Scientist: The target is a YegP family protein from the Bacteroidota/Chlorobiota group, possibly just one domain, and the site spans strands and loops. The binder is a nanobody, numbered sequentially along its chain.

The target sequence is MKNPKFQIYTGANKKVYFRLKSGNGQVVLQSQGYKTKAGAKAGVASVKTHARSVKNFDVKQSKNGKYHFNLISKNKQIVGSSQMYTEKRGCNNGMGAVKKNASSKIEDLT

The starting nanobody is QVQLVESGGGLVQVGGSLRLSCVVSGSIFDISEVGWYRQAPGKRREMVADITINGDTDYAGSVKGRFTISRDNAKKTSYLQMNNVKPEDTGVYYCRLDNFGDYWGQGTQVTVSS

A model of the two together, with the target as the first chain:
């Protein structure tokens, strides 16, 4: 059984990203790129703050019938996005996983 | 199935303008950062510009002030407006989607003539 965690990592063009892994190892939330590690860490703190309210989860359904959600901040900025789910129940479970694990520890892979 | 199709390339005179388009056939666009990259003959592929889902942009120093990246989420399309082109802008231009996986288009050729 794996512990849930945030991972901060370096991606393309030297941008820094975070992702949240649930206890089963699935990535349930992934960020856009930040210019600095401090920015990515602030993004993780933003997940902790905003995941407390279901109102901050914006669920979308694509034309192909797949679902994803965005976690939004008070300024309507996307803090992170989910994977595409084939079923709404999976999308709902993913949102629950973000809420449950939003206070997880950070593993710094940079 | 995700496909990225670049278009708008061609021959352009030094100092001229071109607009490149990248059309994405899948909803993955909605959760992806879009990047434009280019590769000149004999050189490595280099980042030109990117744009986040929130609309934040970043540019390579060599194109800053001359190129503008944008995205139209309703059309699942990214644009690269190339102004005041220079011979060193010649190359194959690729769009890229970055999220839980890597997706690349097949590229469109831009040739800047003197």
């Amino acid at each position: 059984m794996k512990n849930p965690k945030f991972q901060i990592y370096t991606g393309a063009n030297k941008k820094v990203y975070f992702r949240l892994k649930s206890g089963n190892g699935q990535v349930v939330l992934q960020s856009q790129g930040y210019k600095t590690k401090a920015g990515a860490k602030a993004g993780v703190a933003s997940v902790k703050t905003h995941a407390r309210s279901v109102k901050n989860f914006d669920v979308k359904q694509s034309k192909n019938g797949k679902y994803h959600f965005n976690l939004i901040s008070k300024n309507k900025q996307i803090v992170g996005s989910s994977q595409m789910y084939t079923e709404k129940r999976g999308c709902n479970n993913g949102m629950g996983a973000v809420k449950k694990n939003a206070s997880s520890k950070i593993e710094d892979l940079t | 199935q995700v496909q990225l199709v670049e278009s708008g390339g061609g021959l352009v005179q030094v100092g001229g303008s071109l607009r490149l388009s990248c059309v994405v056939s899948g909803s993955i666009f909605d959760i992806s950062e879009v990047g434009w990259y280019r590769q000149a003959p004999g050189k490595r592929r280099e980042m030109v510009a990117d744009i986040t889902i929130n609309g934040d942009t970043d540019y390579a120093g060599s194109v800053k002030g001359r190129f503008t990246i944008s995205r139209d989420n309703a059309k699942k399309t990214s644009y690269l407006q190339m102004n005041n082109v220079k011979p060193e802008d010649t190359g194959v231009y690729y769009c890229r989607l970055d999220n839980f996986g890597d997706y690349w288009g097949q590229g469109t050729q831009v040739t800047v003539s003197s």

Colleague: Every complex here is a model, so the structures and binding outcomes are predictions, not measurements.

Scientist: Binder Ser27, in CDR1, rests against the target's Met84. What does Ser27Tyr do?

Colleague: It is predicted to weaken binding greatly, and the nanobody finds no reliable pose. An aromatic ring may be too large here.

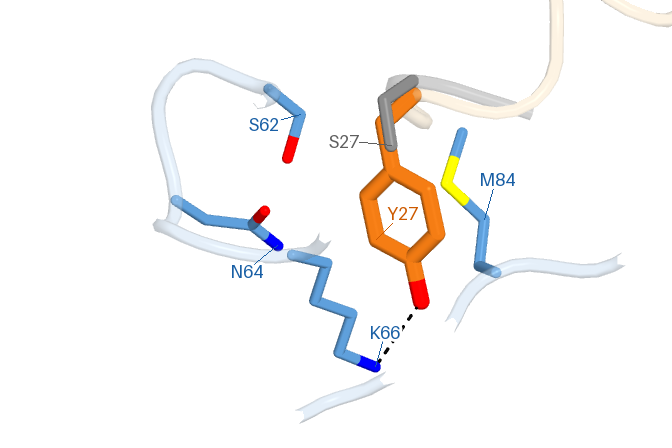
Ser27Tyr near target Ser62 and Met84, with the old side chain gray, the new one orange and target residues blue. The close-ups each come from a single predicted structure, whose polar contacts are dashed; the text counts only contacts that most of the models share.

Scientist: And Ile31Tyr? This CDR1 isoleucine packs against target His68, Ser81, Gln83 and Met84.

Colleague: Predicted binding is weaker, with an uncertain pose. Tyrosine's longer, flat side chain probably fits poorly among those neighbors.

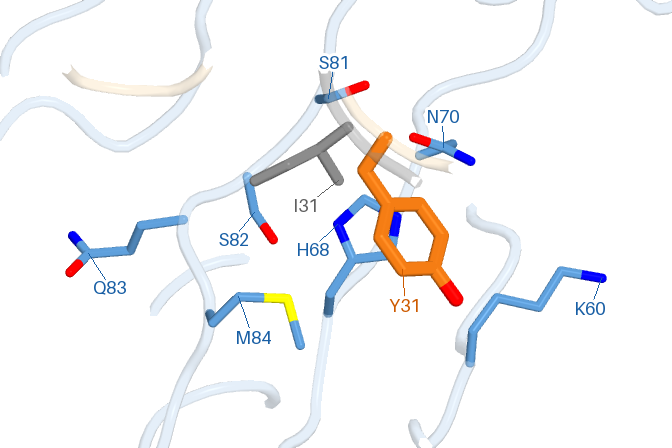
Ile31Tyr with target His68, Ser81, Gln83 and Met84.

Scientist: What about Ser27Lys/Ser32Thr/Glu33Lys, all in CDR1? Ser27 touches target Met84, Ser32 has no steady partner, and Glu33 forms a salt bridge with target Lys15 and a hydrogen bond with Tyr17.

Colleague: Predicted affinity is much lower, and no clear pose emerges. Putting a positive charge beside Lys15 is a plausible cause, though the three mutations can't be separated.

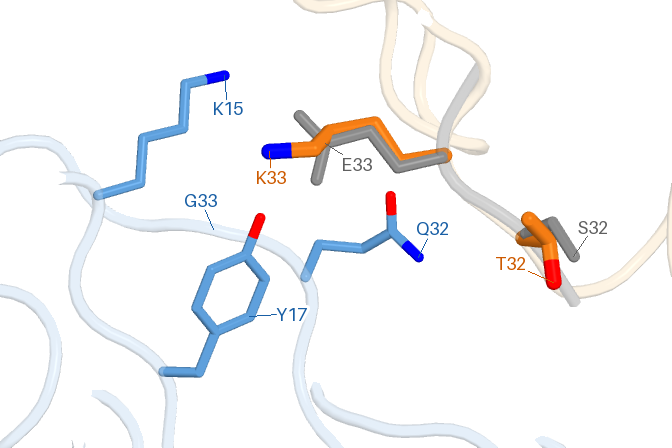
Glu33Lys and Ser32Thr laid onto the earlier pose, near target Lys15 and Tyr17.

Scientist: How does Ser27Ile fare at the contact with target Met84?

Colleague: It is predicted to impair binding severely, leaving the placement unresolved. A greasy side chain might seem to suit methionine, but this position appears to need something small or polar.

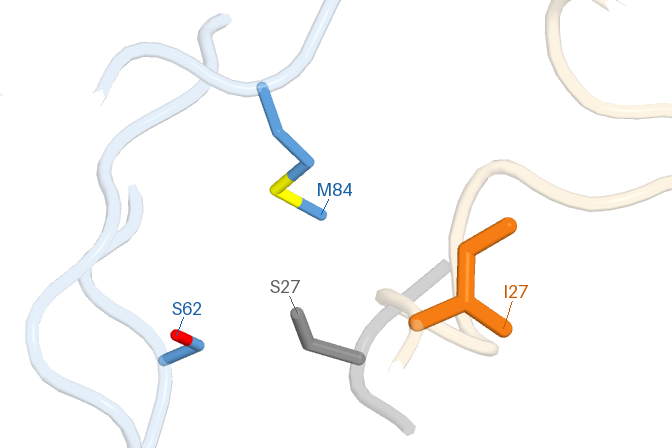
Ser27Ile laid onto the earlier pose, near target Ser62 and Met84.

Scientist: In CDR2, Asn54 lies against target Gln77 and Ile78 and hydrogen-bonds to the Ile78 backbone. What happens with Asn54Val?

Colleague: Predicted binding is far weaker, without a dependable pose. Valine's side chain cannot form hydrogen bonds, which may explain it.

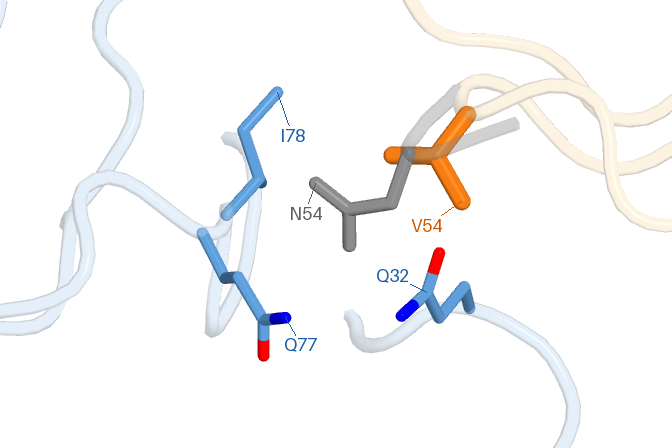
Asn54Val with target Gln32, Gln77 and Ile78.

Scientist: Glu33Asp shortens the acid that pairs with target Lys15 and Tyr17. What follows?

Colleague: It is predicted to boost binding greatly, and this variant becomes the template, the design that further mutations build on. Asp33 gives up the salt bridge but keeps the Tyr17 bond, packs against target Gln32 and hydrogen-bonds to the Gly33 backbone. Binder Thr52, Asn54 and Asp56 also gain contacts with Gln32, so the shorter side chain may let CDR2 settle closer.

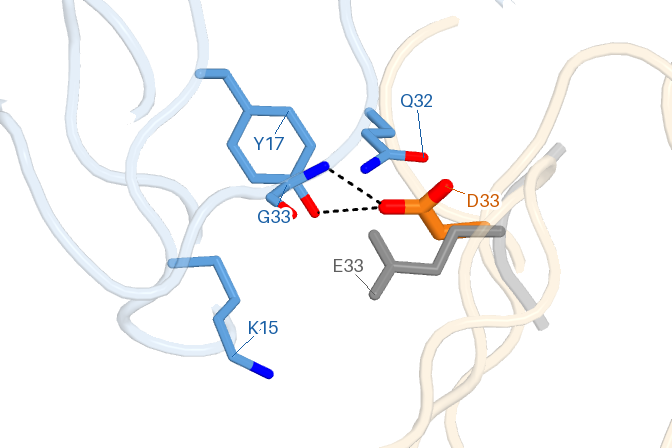
Glu33Asp with target Lys15, Tyr17, Gln32 and Gly33.

Scientist: Asn54 now hydrogen-bonds to target Gln32 as well as the Ile78 backbone. How about Asn54Tyr?

Colleague: Predicted affinity is much lower, and the pose is uncertain. Like valine, tyrosine probably cannot reproduce the compact amide's bonds.

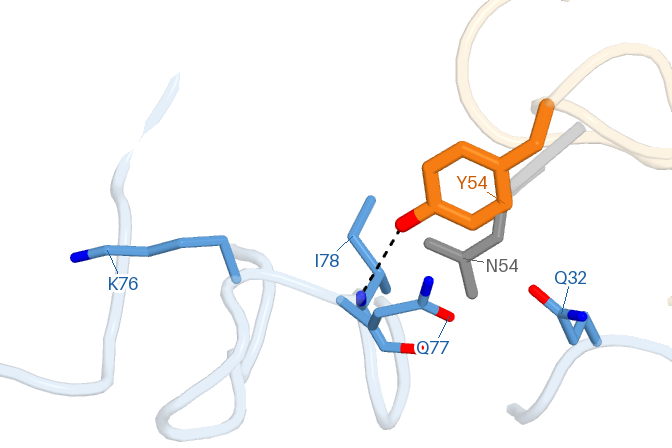
Asn54Tyr with target Gln32, Lys76, Gln77 and Ile78.

Scientist: Take Ile53Glu/Asp56Phe/Asp58Pro in CDR2. Ile53 packs against target Gln32 and Ile78, Asp56 hydrogen-bonds to Gln32, and Asp58 touches Lys35 and forms a salt bridge with Lys15.

Colleague: Together they are predicted to diminish binding sharply, with no settled arrangement. A hydrophobic side chain and two polar partners go at once, and any could matter.

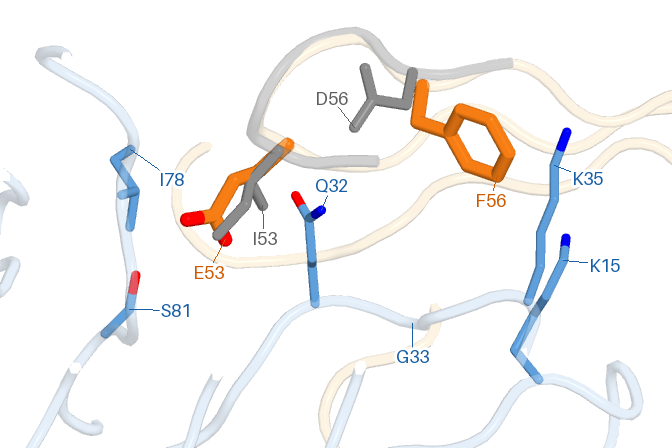
Ile53Glu and Asp56Phe laid onto the earlier pose, near target Gln32, Lys35 and Ile78.

Scientist: And Asp50Gln/Thr52Gly/Asn99Phe? In CDR2, Asp50 forms a salt bridge with target Lys15 and Thr52 hydrogen-bonds to Gln32. In CDR3, Asn99 lies against target Tyr17 and Gln30.

Colleague: Predicted binding is much weaker, and the model cannot place the nanobody reliably. The lost charge, lost hydroxyl and added ring could each contribute.

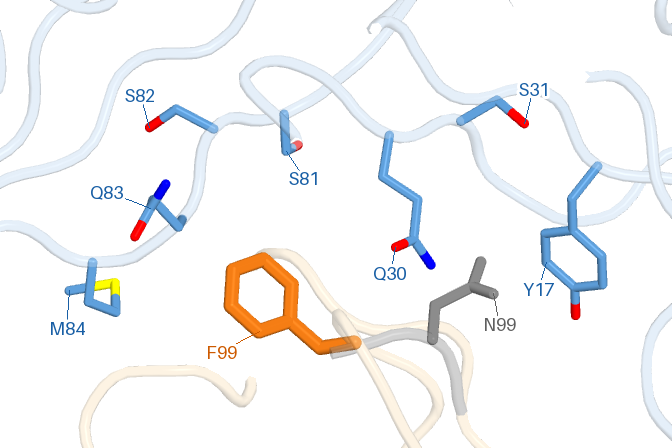
Asn99Phe with target Tyr17, Gln30 and Gln83.

Scientist: Arg96 in CDR3 only grazes target Ala12 and Asn13. What does Arg96Ile do?

Colleague: It is predicted to weaken binding greatly. Ile96 has no lasting target contact, and binder Asp56 loses its bond to Gln32. Arginine's faint contacts don't explain so large an effect.

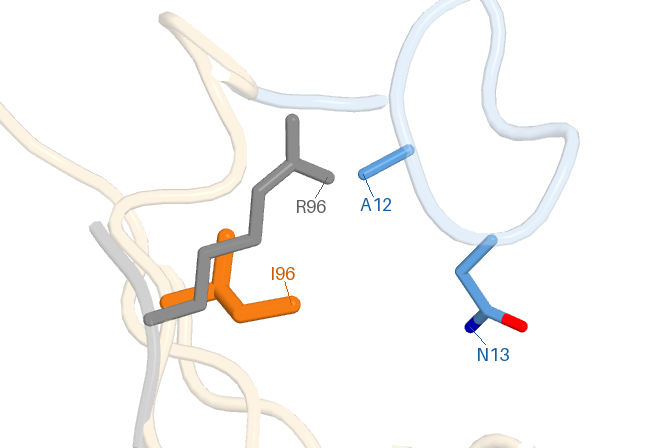
Arg96Ile with target Ala12 and Asn13.

Scientist: What about Thr52His, where threonine packs against and hydrogen-bonds to target Gln32?

Colleague: Predicted affinity is far lower, with no trustworthy pose. Histidine can form hydrogen bonds too, but its ring is probably the wrong size and shape here.

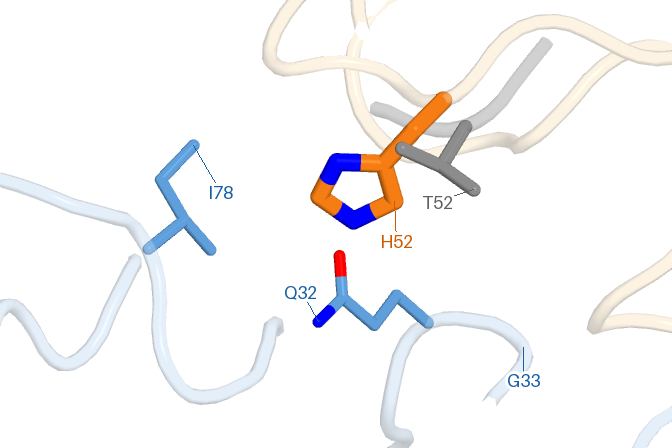
Thr52His with target Gln32, Gly33 and Ile78.

Scientist: How does Asn99Trp change things, given asparagine's contacts with target Tyr17 and Gln30?

Colleague: It is predicted to impair binding heavily. Trp99 lies against target Gln83 instead. Binder Asp98 gains contact with Tyr17 but loses its hydrogen bond to Asn13, and Asp56 loses its bond to Gln32. The big ring may push CDR3 out of position.

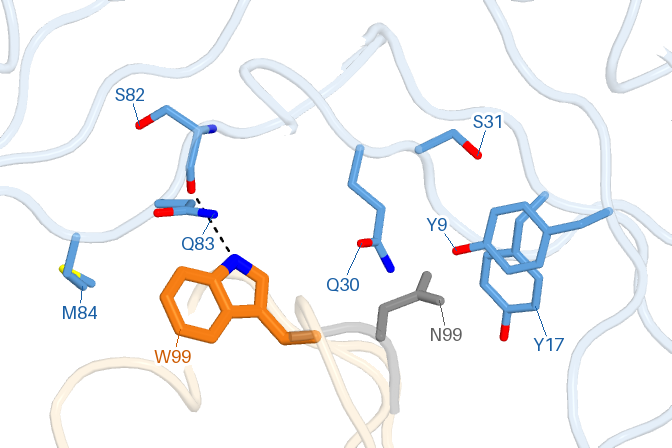
Asn99Trp with target Tyr17, Gln30 and Gln83.

Scientist: Ile28 in CDR1 just brushes target Met84. And Ile28Val?

Colleague: Predicted binding is essentially unchanged, so the template keeps isoleucine. Valine brushes Met84 too, suggesting the missing carbon matters little.

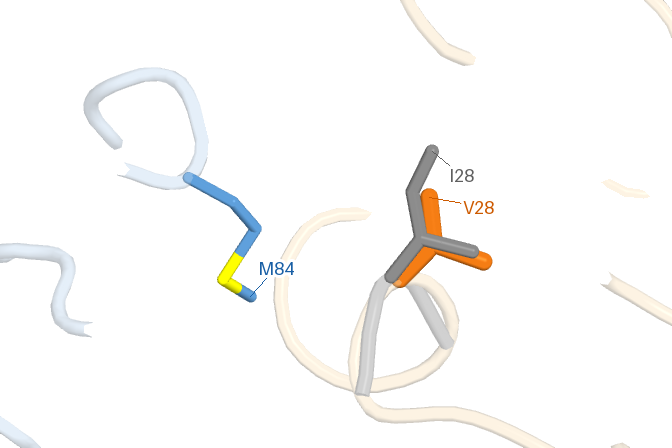
Ile28Val with target Met84.

Scientist: Consider Asn54Ser/Asn99Asp/Phe100Ile. Asn54 bonds to target Gln32 and Ile78, Asn99 touches Tyr17 and Gln30, and Phe100 in CDR3 packs against Gln30, Ser82 and Gln83.

Colleague: The combination is predicted to diminish binding greatly, and the pose is unresolved. Losing Asn54 fits the earlier results there, but the new charge or missing ring may also count.

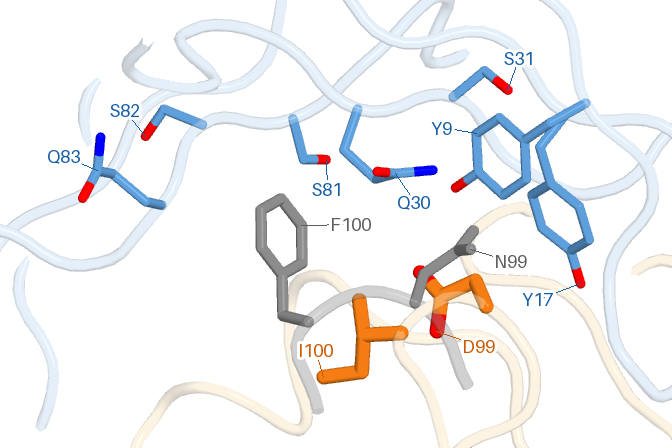
Asn99Asp and Phe100Ile with target Tyr17, Gln30, Ser82 and Gln83.

Scientist: What of Ser32Ala/Asp98Val/Asn99His? Ser32 has no steady contact, Asp98 in CDR3 hydrogen-bonds to target Asn13, and Asn99 touches Tyr17 and Gln30.

Colleague: This variant is predicted to strengthen binding and becomes the template. Ala32 still has no steady partner, Val98 packs against target Tyr17, and His99 hydrogen-bonds to Ser81 and the Ser82 backbone. Binder Asn54 and Asp56 lose some contact with Gln32. Valine against an aromatic ring is a plausible benefit, but no mutation can be credited alone.

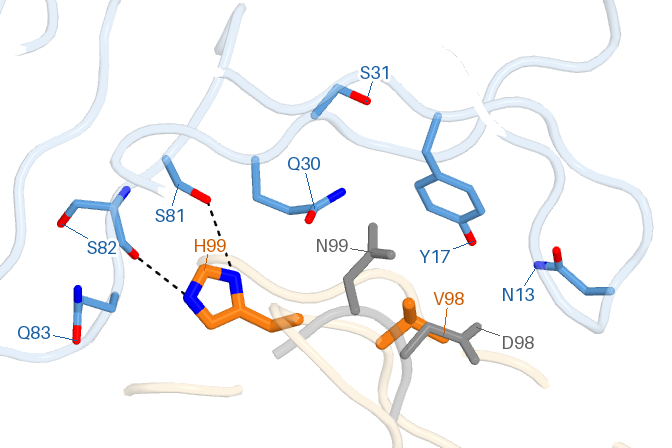
Asn99His and Asp98Val with target Asn13, Tyr17, Ser81 and Ser82.

Scientist: Then His99Gly, removing the side chain that meets target Ser81 and Ser82?

Colleague: Predicted affinity is higher, so glycine joins the template. Gly99 hardly touches target Gln30, but binder Asp33 bonds to Tyr17, and Asn54 and Asp56 recover their Gln32 contacts. Room or flexibility here may be worth more than histidine's hydrogen bonds, which also fits the tryptophan result.

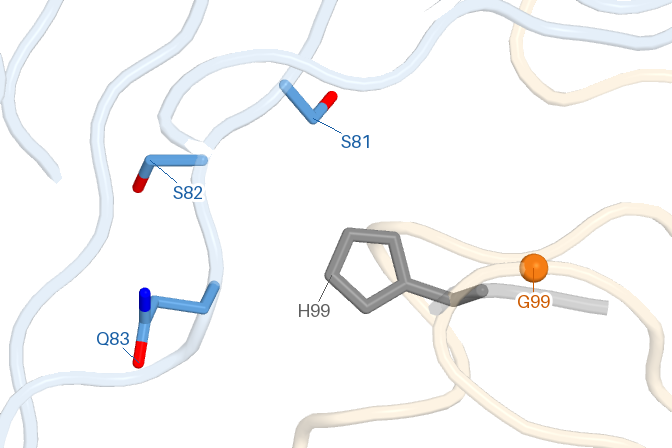
His99Gly with target Ser81, Ser82 and Gln83.

Scientist: How about Ser27Leu/Asp33Leu/Thr57Gln? Ser27 touches target Met84, Asp33 bonds to Tyr17 and the Gly33 backbone, and Thr57 in CDR2 skims Lys35.

Colleague: Predicted binding is far weaker, with no convincing pose. Leucine cannot make aspartate's hydrogen bonds, and position 27 is enlarged again, though neither effect is isolated.

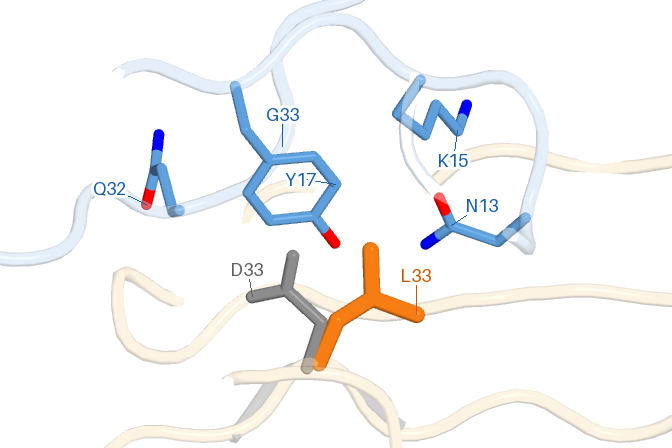
Asp33Leu laid onto the earlier pose, near target Tyr17, Gln32 and Gly33.

Scientist: Arg96 now packs against target Ala12. What does Arg96Tyr do?

Colleague: It is predicted to impair binding. Tyr96 only grazes Ala12 and Asn13, while binder Val98 loses contact with Asn13 and Asp56 its bond to Gln32. Since isoleucine also fares poorly, arginine may help shape the nanobody's binding face.

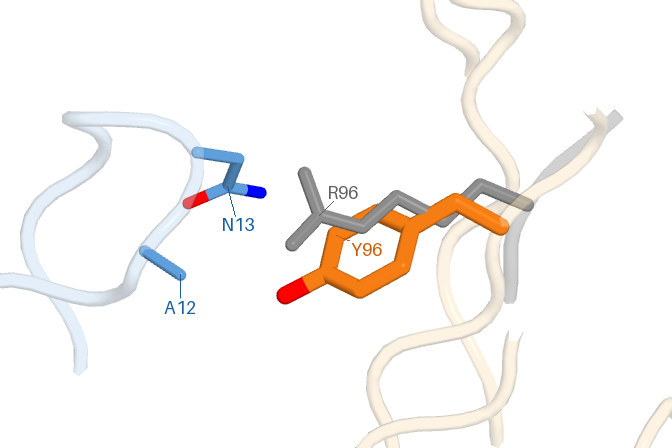
Arg96Tyr with target Ala12 and Asn13.

Scientist: Which design comes out best?

Colleague: The one carrying Ser32Ala/Glu33Asp/Asp98Val/Asn99Gly. Its modeled interface is confident, and its predicted binding is much stronger than the starting nanobody's.

Its sequence is QVQLVESGGGLVQVGGSLRLSCVVSGSIFDIADVGWYRQAPGKRREMVADITINGDTDYAGSVKGRFTISRDNAKKTSYLQMNNVKPEDTGVYYCRLVGFGDYWGQGTQVTVSS

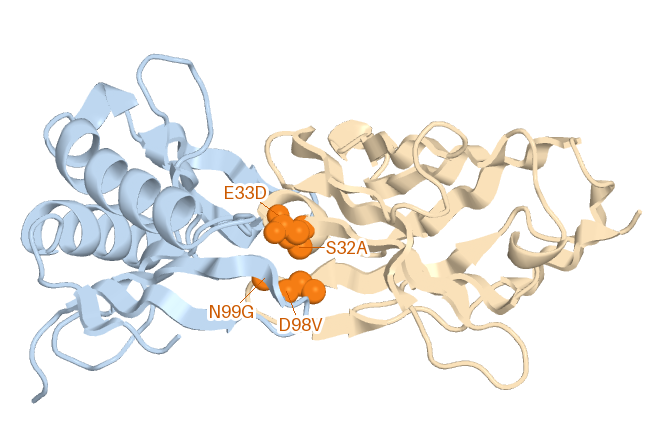
The final complex, with the target pale blue, the binder pale orange and side chains that differ from the start as orange spheres.

Scientist: So what does this target want from a binder?

Colleague: The predictions favor compact polar side chains around target Gln32: binder Asp33, which also reaches Tyr17 and the Gly33 backbone, Thr52, and Asn54, which bonds to the Ile78 backbone. Asp56 joins that network, while Asp50 and Asp58 pair with target Lys15, though these three acids change only in combinations.

For packing, the models favor Ile31 against target His68, Ser81 and Met84. They also place Ile53 against Ile78, Val98 against Tyr17, and Phe100 against Val27, Gln30 and Ser81 to Gln83, though none of these three is mutated alone. Elsewhere on the binder they prefer serine at 27, arginine at 96 and glycine at 99.

They disfavor bulk at 27, tyrosine at 31, histidine at 52, losing the amide at 54, tryptophan at 99 and, less certainly, positive charge facing target Lys15. Here the predictions favor a shorter side chain when it lets its neighbors make their contacts.